The target is the anti-sigma factor antagonist from Cellulomonas aerilata.

Target sequence: MIGDGGRRESAVDASARTTTYGDHVVVHVAGDIDVHTVGLLRDHLGPPVEAGRDLVVDLSRVTFLDSTGLGVLVTARKKADVRGGRMQLVVAGERVMKVFRITALTRLFTIHPTLETALAT

Starting binder, an 80-residue minibinder: NDAIERLNKMLDRLESPSYNPKDAIRVIEEFIELLEEFLEELKEGDGGGEEEEEIIEDIEDLIDFLRENLEELKEEAASS

Backbone model:
């Protein structure tokens, strides 16, 4: 059961946390985003979007992003437009970036390779 | 069962599908069809809780965006 040291792994498949860096609100996302975890992402994006904030969604630690995750991002982008906010993404992985390219979602989002470049705006 | 996963598997053999506007049109049309099938399955289920309704809305918004993008790509292809 517990291997060489009695370690216990967390059962959390995904995580999100929100931080503030100057004028930006950053939502840091990690793990697998799918039908079981997408509510976590939606809940973190809602408040800053409704407040019309400058939002950065950092997906650099996301290992899997499915259509429900893409849907949440599109809905948030639409709502940000209505509220006068800005929404930018950080995407570091090739697999996630490929999904944005083949669906042409790169035309909808401003995507940065690192959080540093997103925050410089 | 996820439309993105099925789309990725189908296109792994199609090197750079966004290379050509007509290829992108075809990919996006297929993706929309897969998403509409997924959406229909969600709407027919008895598990219409609050979370499922939010997923339906998010998928509908994704489809709406893809259709708008598709129309722009089709006009670009027809104009050139």

All structures and binding effects described here are computed, not measured.

The first round makes the binder mutation p.Ile28Gln in helix 2, where isoleucine rests against the target's Thr103. How does the variant compare with the starting design, our first reference? It is predicted to bind far better and becomes the reference. Gln28 hydrogen-bonds to the backbone of the target's Ile102, although binder Leu66 loses its packing on Thr103. An amide can satisfy an exposed backbone group as isoleucine cannot, which probably explains the gain.

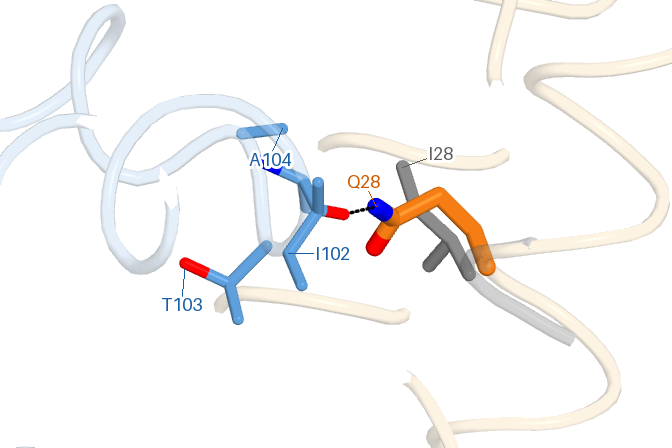
The p.Ile28Gln site, with the old side chain in gray, the new one in orange, and target Ile102, Thr103 and Ala104 in blue. Throughout, dashed lines are the polar contacts of just the one model drawn; the text follows the consensus of the predictions, so the two can differ.

The next round combines p.Ala3Asp, p.Ile4Thr, p.Phe31Trp and p.Glu51Ala. On the target, Ala3 grazes Ser67, Ile4 packs against Asp66, Ser67, Leu70 and Val99, Phe31 meets Thr103, and Glu51 forms a salt bridge with Arg42. Which binds more tightly, variant or reference? The reference does, by a wide predicted margin. Asp3 hydrogen-bonds to Ser67 but sits near the like-charged Asp66, Thr4 packs only on target Phe64, and Ala51 has no salt bridge. These costs may outweigh Trp31's added contact with Leu70.

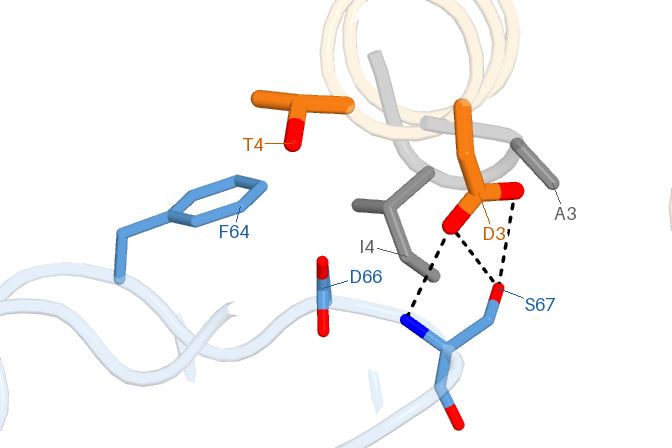
The p.Ile4Thr and p.Ala3Asp sites near target Phe64, Asp66 and Ser67, with the old binder laid onto the new pose.

Binder Val27 only brushes the target's Ile102, and Ile55 lies lightly against its Val35, Arg42 and Thr68. How do p.Val27Leu and p.Ile55Trp look for binding? Poor; predicted binding deteriorates sharply. The variant cannot be placed reliably on the target, so crowding by the larger side chains is only a guess.

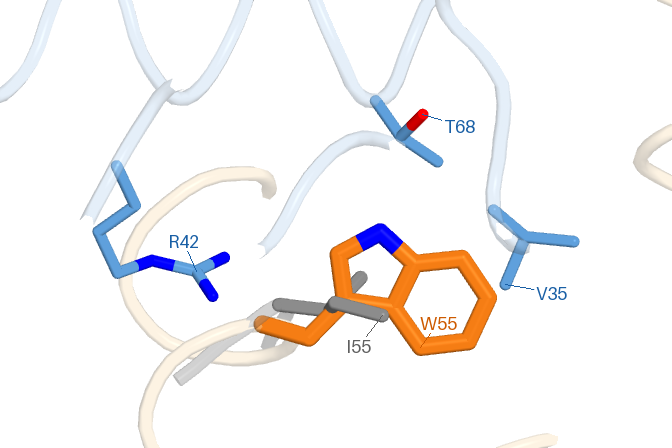
The p.Ile55Trp site with target Val35, Arg42 and Thr68.

Do p.Phe31Met and p.Glu51Pro, which replace the binder's ring on target Thr103 and its acid at Arg42, improve binding, or are they a liability? They are a serious predicted liability, and the binding geometry becomes uncertain. Proline removes the charge and can disturb a helix, though the methionine may contribute too.

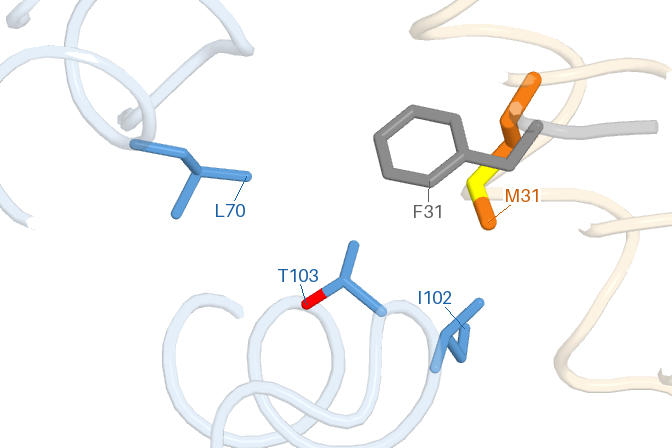
The p.Phe31Met site with target Leu70, Ile102 and Thr103.

Another round brings p.Ile4Met, p.Glu51Lys, p.Phe65Leu and p.Leu73Ala. Besides Ile4's packing and Glu51's salt bridge, this affects Phe65, which covers the target's Ala104, Leu105 and Leu108, and Leu73, which skims its Arg107. What does the set do to binding? It greatly weakens predicted binding, leaving no dependable pose. A lysine facing Arg42 is a plausible culprit among several.

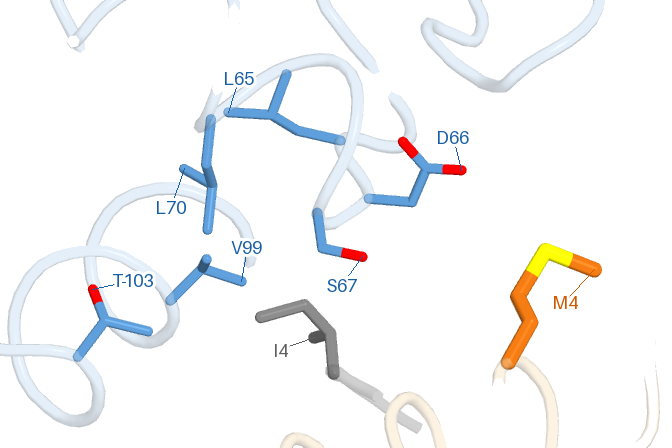
The p.Ile4Met site near target Asp66, Ser67, Leu70 and Val99, with the variant laid onto the earlier design's pose.

Binder Asp58 pairs with the target's Arg42, hydrogen-bonds to Thr75 and sits against Gly71 and Val72. Binder Glu5 grazes target Phe64, and Phe38 packs on Thr68. Does the binder bind better with p.Glu5Asp, p.Phe38Leu and p.Asp58Asn? No, it is predicted to bind far worse, with no trustworthy placement. Asparagine keeps aspartate's shape without its charge, which may matter, but the mutations cannot be separated.

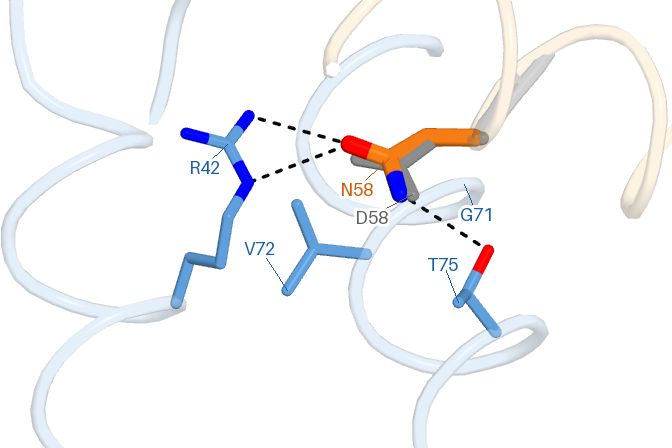
The p.Asp58Asn site with target Arg42, Gly71, Val72 and Thr75.

Following p.Asp58Tyr and p.Leu66Trp, which replace that same aspartate and a leucine only just reaching target Thr103, how does the binder compare with the reference? It is predicted to bind much worse, and its position is unresolved. Tyrosine lacks the charge, and either large ring might obstruct a close fit.

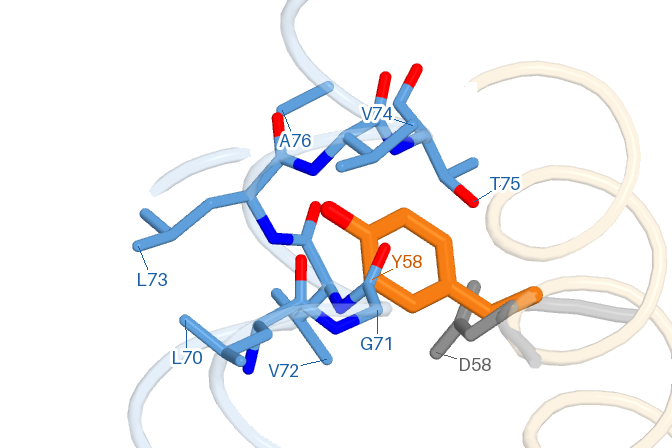
The p.Asp58Tyr site near target Gly71, Val72 and Thr75, with the variant laid onto the earlier design's pose.

Now p.Asp58Gln alone changes the partner of the target's Arg42 and Thr75. Which binds more tightly, this variant or the reference? The reference is predicted to, by far, and the variant finds no convincing pose. Here position 58 is isolated. Together with the asparagine and tyrosine results, this suggests that the site needs a short, negatively charged side chain.

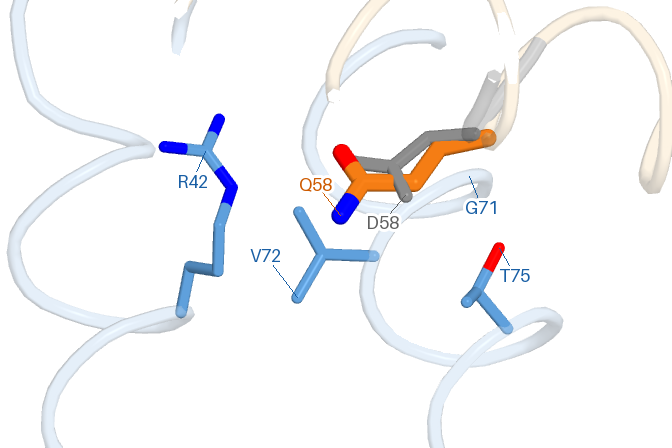
The p.Asp58Gln site with target Arg42, Gly71, Val72 and Thr75.

Binder Glu51 and Glu72 form salt bridges with the target's Arg42 and Arg107, respectively. How do p.Glu51Lys and p.Glu72Asp look? Poor; predicted binding falls steeply, and no reliable complex emerges. Reversing a charge beside arginine seems more disruptive than shortening an acid, although both happen here.

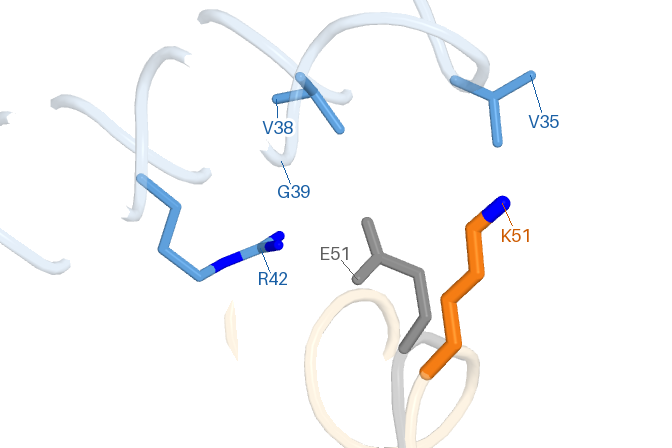
The p.Glu51Lys site with target Val35, Val38, Gly39 and Arg42.

In binder helix 3, Glu54 packs and forms a salt bridge with target Arg42, while Phe65 lies on Ala104, Leu105 and Leu108. Are p.Glu54Asn and p.Phe65Val an improvement or a liability? They improve predicted binding, and both enter the reference. Asn54 still packs on Arg42, and Val65 meets target Val74 and Leu108. Binder Leu66 regains Thr103, and Asn69 hydrogen-bonds to the target's Ala104 backbone. Valine may let the helix settle differently, though neither mutation is tested alone. The salt bridge from position 54 appears dispensable.

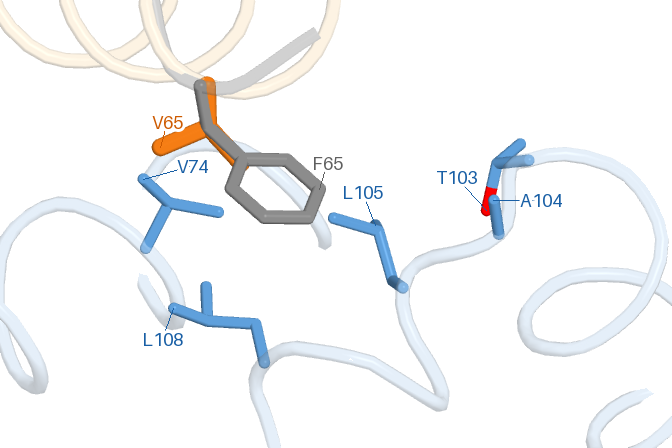
The p.Phe65Val site with target Val74, Ala104, Leu105 and Leu108.

What does p.Ile59Met do to binding, given that this binder isoleucine scarcely reaches the target's Ser67 and Thr68? Nothing notable; predicted binding holds steady, and the reference stays. Methionine packs on both residues, so added contact need not bring a benefit.

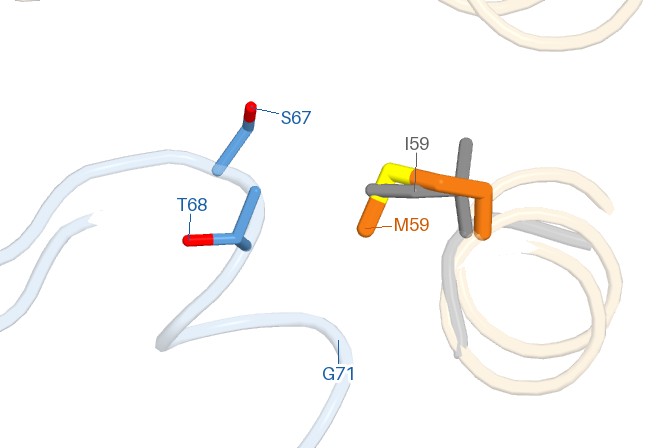
The p.Ile59Met site with target Ser67, Thr68 and Gly71.

Consider p.Leu7Asn, p.Leu11Arg, p.Leu35Val and p.Asp61Ser. Leu7 and Leu35 brush the target's Ser67, Leu11 packs on its Val99 and Ile102, and Asp61 bonds with its Thr75 and Lys78. Does this variant bind better? No, it is predicted to bind worse. Arg11 keeps Val99 but approaches the target's positive Arg95, Ser61 loses the hydrogen bond and salt bridge, Asn7 makes no lasting contact, and Val35 changes little. Binder Gln28 also loses its hydrogen bond. Poorer charge matching is one likely cause.

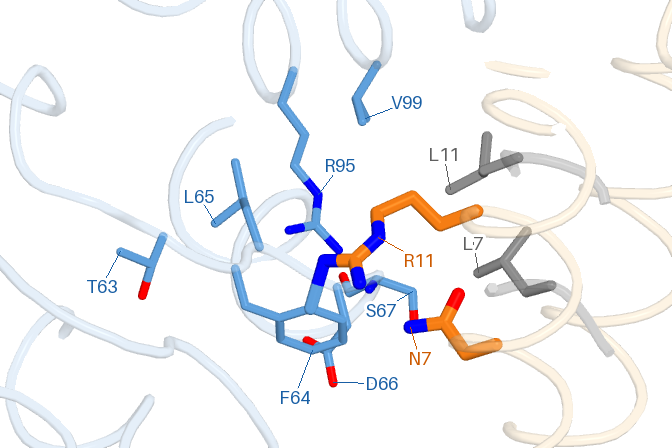
The p.Leu11Arg and p.Leu7Asn sites with target Asp66, Ser67, Arg95 and Val99.

Binder Asp12 grazes target Arg95, Leu14 packs on Ile102 and bonds through its backbone to Lys98, Gly45 makes no steady contact, and Asn69 bonds to the Ala104 backbone. Following p.Asp12Ala, p.Leu14Thr, p.Gly45Glu and p.Asn69Ile, how does the binder compare? It is predicted to bind better, and all four are carried forward. Ile69 packs on the target's Ala104, Leu105 and Arg107, while Ala12 and Thr14 merely skim Lys98 and Glu45 stays clear. The new nonpolar packing may be responsible, apparently offsetting Gln28's lost contacts with Ile102 and Thr103, but it is not isolated.

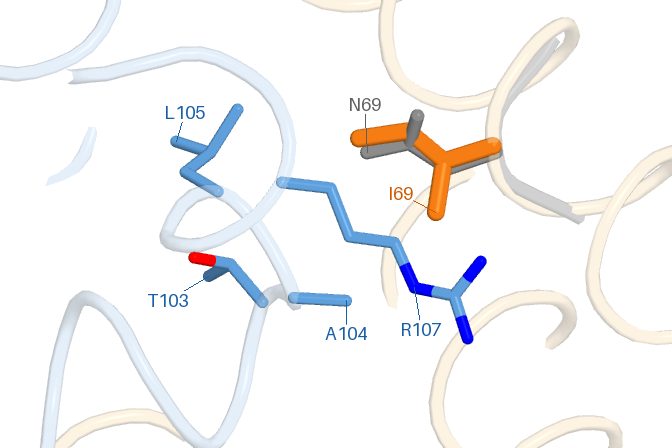
The p.Asn69Ile site with target Thr103, Ala104, Leu105 and Arg107.

Next come p.Leu7Phe, p.Asn54Ile, p.Ile55Val and p.Ile69Phe. On the target, Leu7 brushes Ser67, Asn54 rests on Arg42, Ile55 on Val38, and Ile69 on the patch around Leu105. Which binds more tightly, variant or reference? The reference, with a large predicted advantage. Phe7 reaches target Leu70, Phe69 adds Leu108, and Ile54 keeps Arg42. However, Val55 loses Val38, and the salt bridges from binder Glu51 to Arg42 and Glu57 to Lys79 disappear. The rings may shift the binder away from these partners.

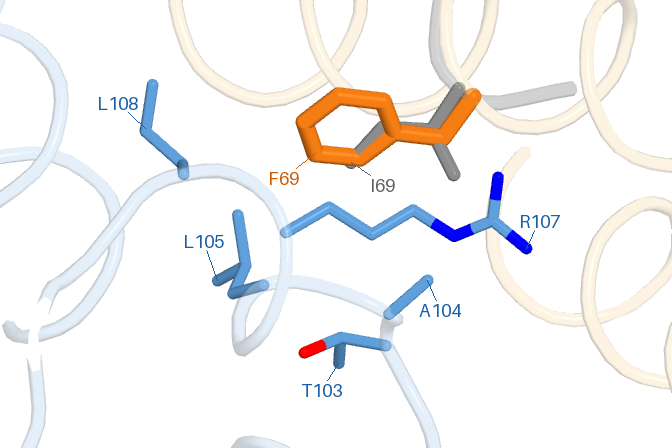
The p.Ile69Phe site with target Ala104, Leu105, Arg107 and Leu108.

How does p.Asn1Ser look, at a binder terminus with no steady target contact? Unremarkable, with predicted binding essentially unchanged. Serine does not engage the target either, and the reference stands.

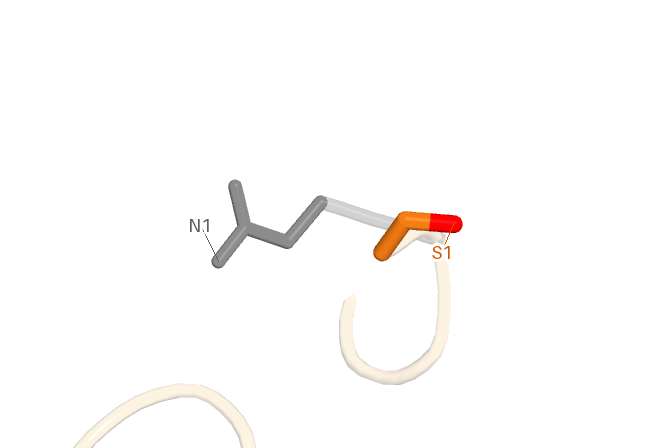
The p.Asn1Ser site, with no target residue close enough to be drawn.

The same p.Asn1Ser now joins p.Ile4Leu and p.Glu15Pro. In the current reference, Ile4 only grazes target Asp66, and Glu15, like Asn1, has no lasting contact. Does the trio help, or is it a liability? It improves predicted binding and becomes the reference. Leu4 packs on the target's Val35 and Thr68, Pro15 brushes Lys98, and binder Ala12 gains a backbone hydrogen bond to Lys98, although Ile55 loses Val38. Since Ser1 was neutral alone, the gain probably comes from leucine's fit, proline's stiffening of the loop, or both.

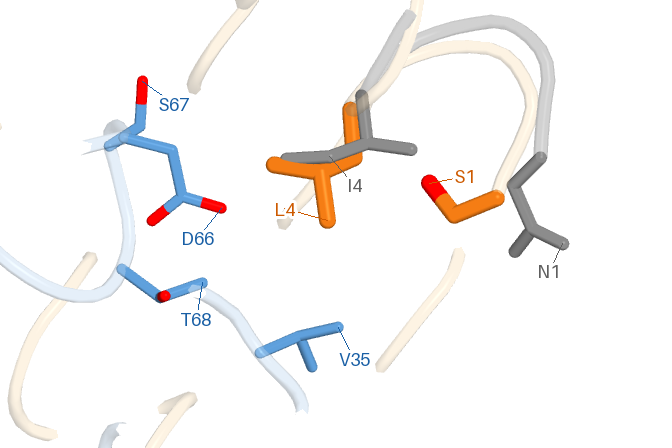
The p.Ile4Leu and p.Asn1Ser sites with target Val35, Asp66, Ser67 and Thr68.

What does p.Pro17Glu do, replacing a binder loop residue that just touches target Arg101? Nothing notable in the prediction, so it is not kept. The glutamate forms no steady contact; a nearby opposite charge does not guarantee a salt bridge.

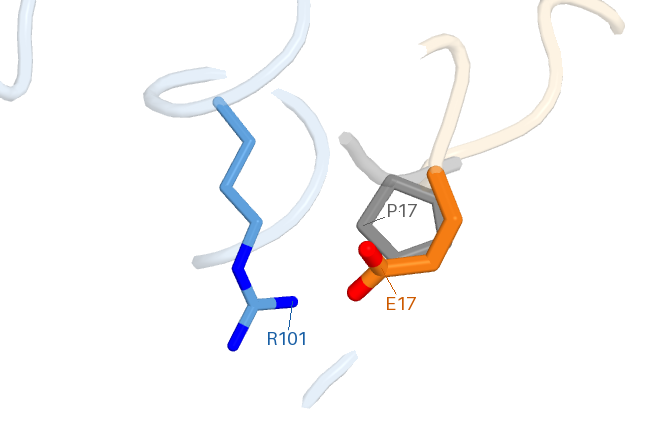
The p.Pro17Glu site with target Arg101.

Binder Asn8 packs on target Phe64, Val65 on Val74 and Leu108, and Leu66 on Thr103 and Leu105, while Glu72 pairs with Arg107. Does the binder bind better with p.Asn8Glu, p.Val65Ser, p.Leu66Ala and p.Glu72Asp? No, it is predicted to bind about the same, and the reference remains. Glu8 packs on target Phe64 and Asp66, and binder Leu62 gains Ser67, but Ser65 and Asp72 keep only faint contacts and Ala66 none. The contacts do not readily explain this tolerance. It does point to Lys51 as the likelier problem in the earlier pairing with Asp72.

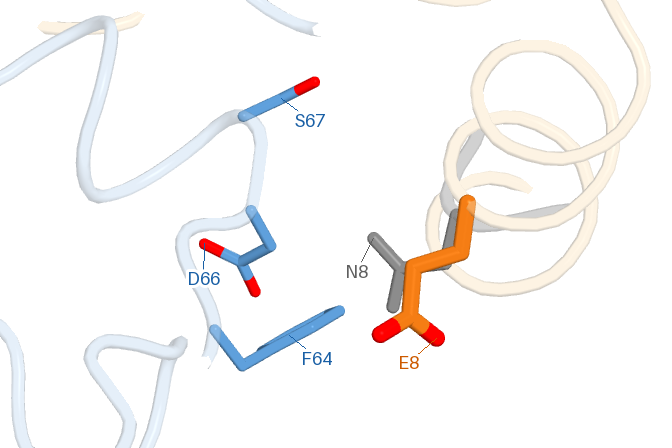
The p.Asn8Glu site with target Phe64, Asp66 and Ser67.

Binder Glu51, Glu57 and Glu76 form salt bridges with the target's Arg42, Lys79 and Arg107, respectively, and Leu7 brushes Ser67. Following p.Leu7Lys, p.Glu51Ser, p.Glu57Trp and p.Glu76Arg, how does the binder compare with the reference? It is predicted to bind far worse. Those salt bridges vanish, Arg76 faces the like-charged Arg107, Trp57 only skims Thr75, and Lys7 and Ser51 find no steady partner. Lost charge complementarity is the likely reason.

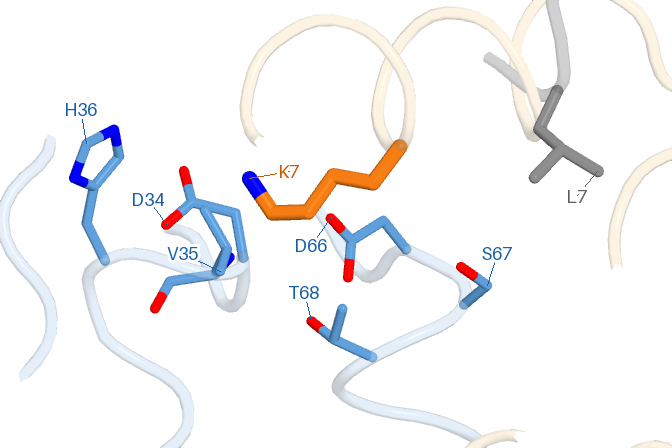
The p.Leu7Lys site near target Val35, Asp66, Ser67 and Thr68, with the old binder laid onto the new pose.

The best design overall carries p.Asn1Ser, p.Ile4Leu, p.Asp12Ala, p.Leu14Thr, p.Glu15Pro, p.Ile28Gln, p.Gly45Glu, p.Glu54Asn, p.Phe65Val and p.Asn69Ile. It is predicted to bind far better than the starting design, with a confidently modelled interface.

Its sequence: SDALERLNKMLARTPSPSYNPKDAIRVQEEFIELLEEFLEELKEEDGGGEEEENIIEDIEDLIDVLREILEELKEEAASS

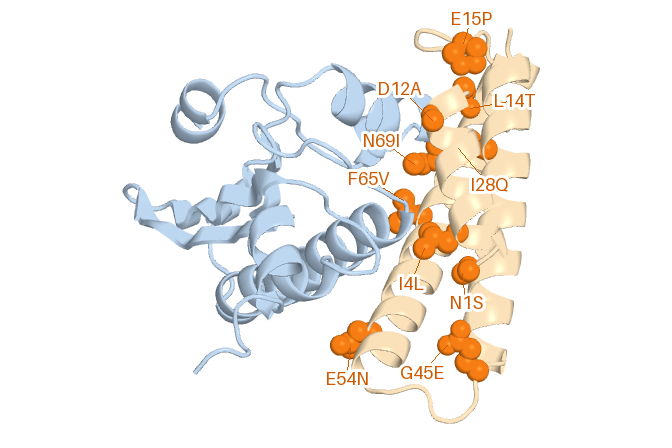
The final complex, with the target in pale blue, the binder in pale orange, and side chains that differ from the start as orange spheres.

What does this target want from a binder? The predictions favor acids along helix 3, facing the target's positive charges. Asp58, at Arg42 and Thr75, has the clearest support. Every variant replacing Glu51, also at Arg42, fares much worse, though always with other mutations present. Binder Glu57, Asp61 and Glu76 meet Lys79, Lys78 and Arg107, while the salt bridges from positions 54 and 72 seem less essential.

At position 28, the predictions favor glutamine, which can hydrogen-bond to the target backbone around Ile102 and Thr103. Moderate nonpolar side chains supply much of the packing: Leu4 on target Val35 and Thr68, Leu11 on Val99, Leu62 on Leu70 and Gly71, and Ile69 on Ala104, Leu105 and Arg107. Binder Phe31 and Phe38 remain on Thr103 and Thr68, the backbone at positions 12 and 14 bonds to Lys98, and positions 65 and 66 can tolerate smaller residues.

The predictions argue against replacing Asp58 or Glu51 and against placing positive charges beside the target's arginines. They also counsel caution with new bulky rings, which appear only in combinations that fare much worse.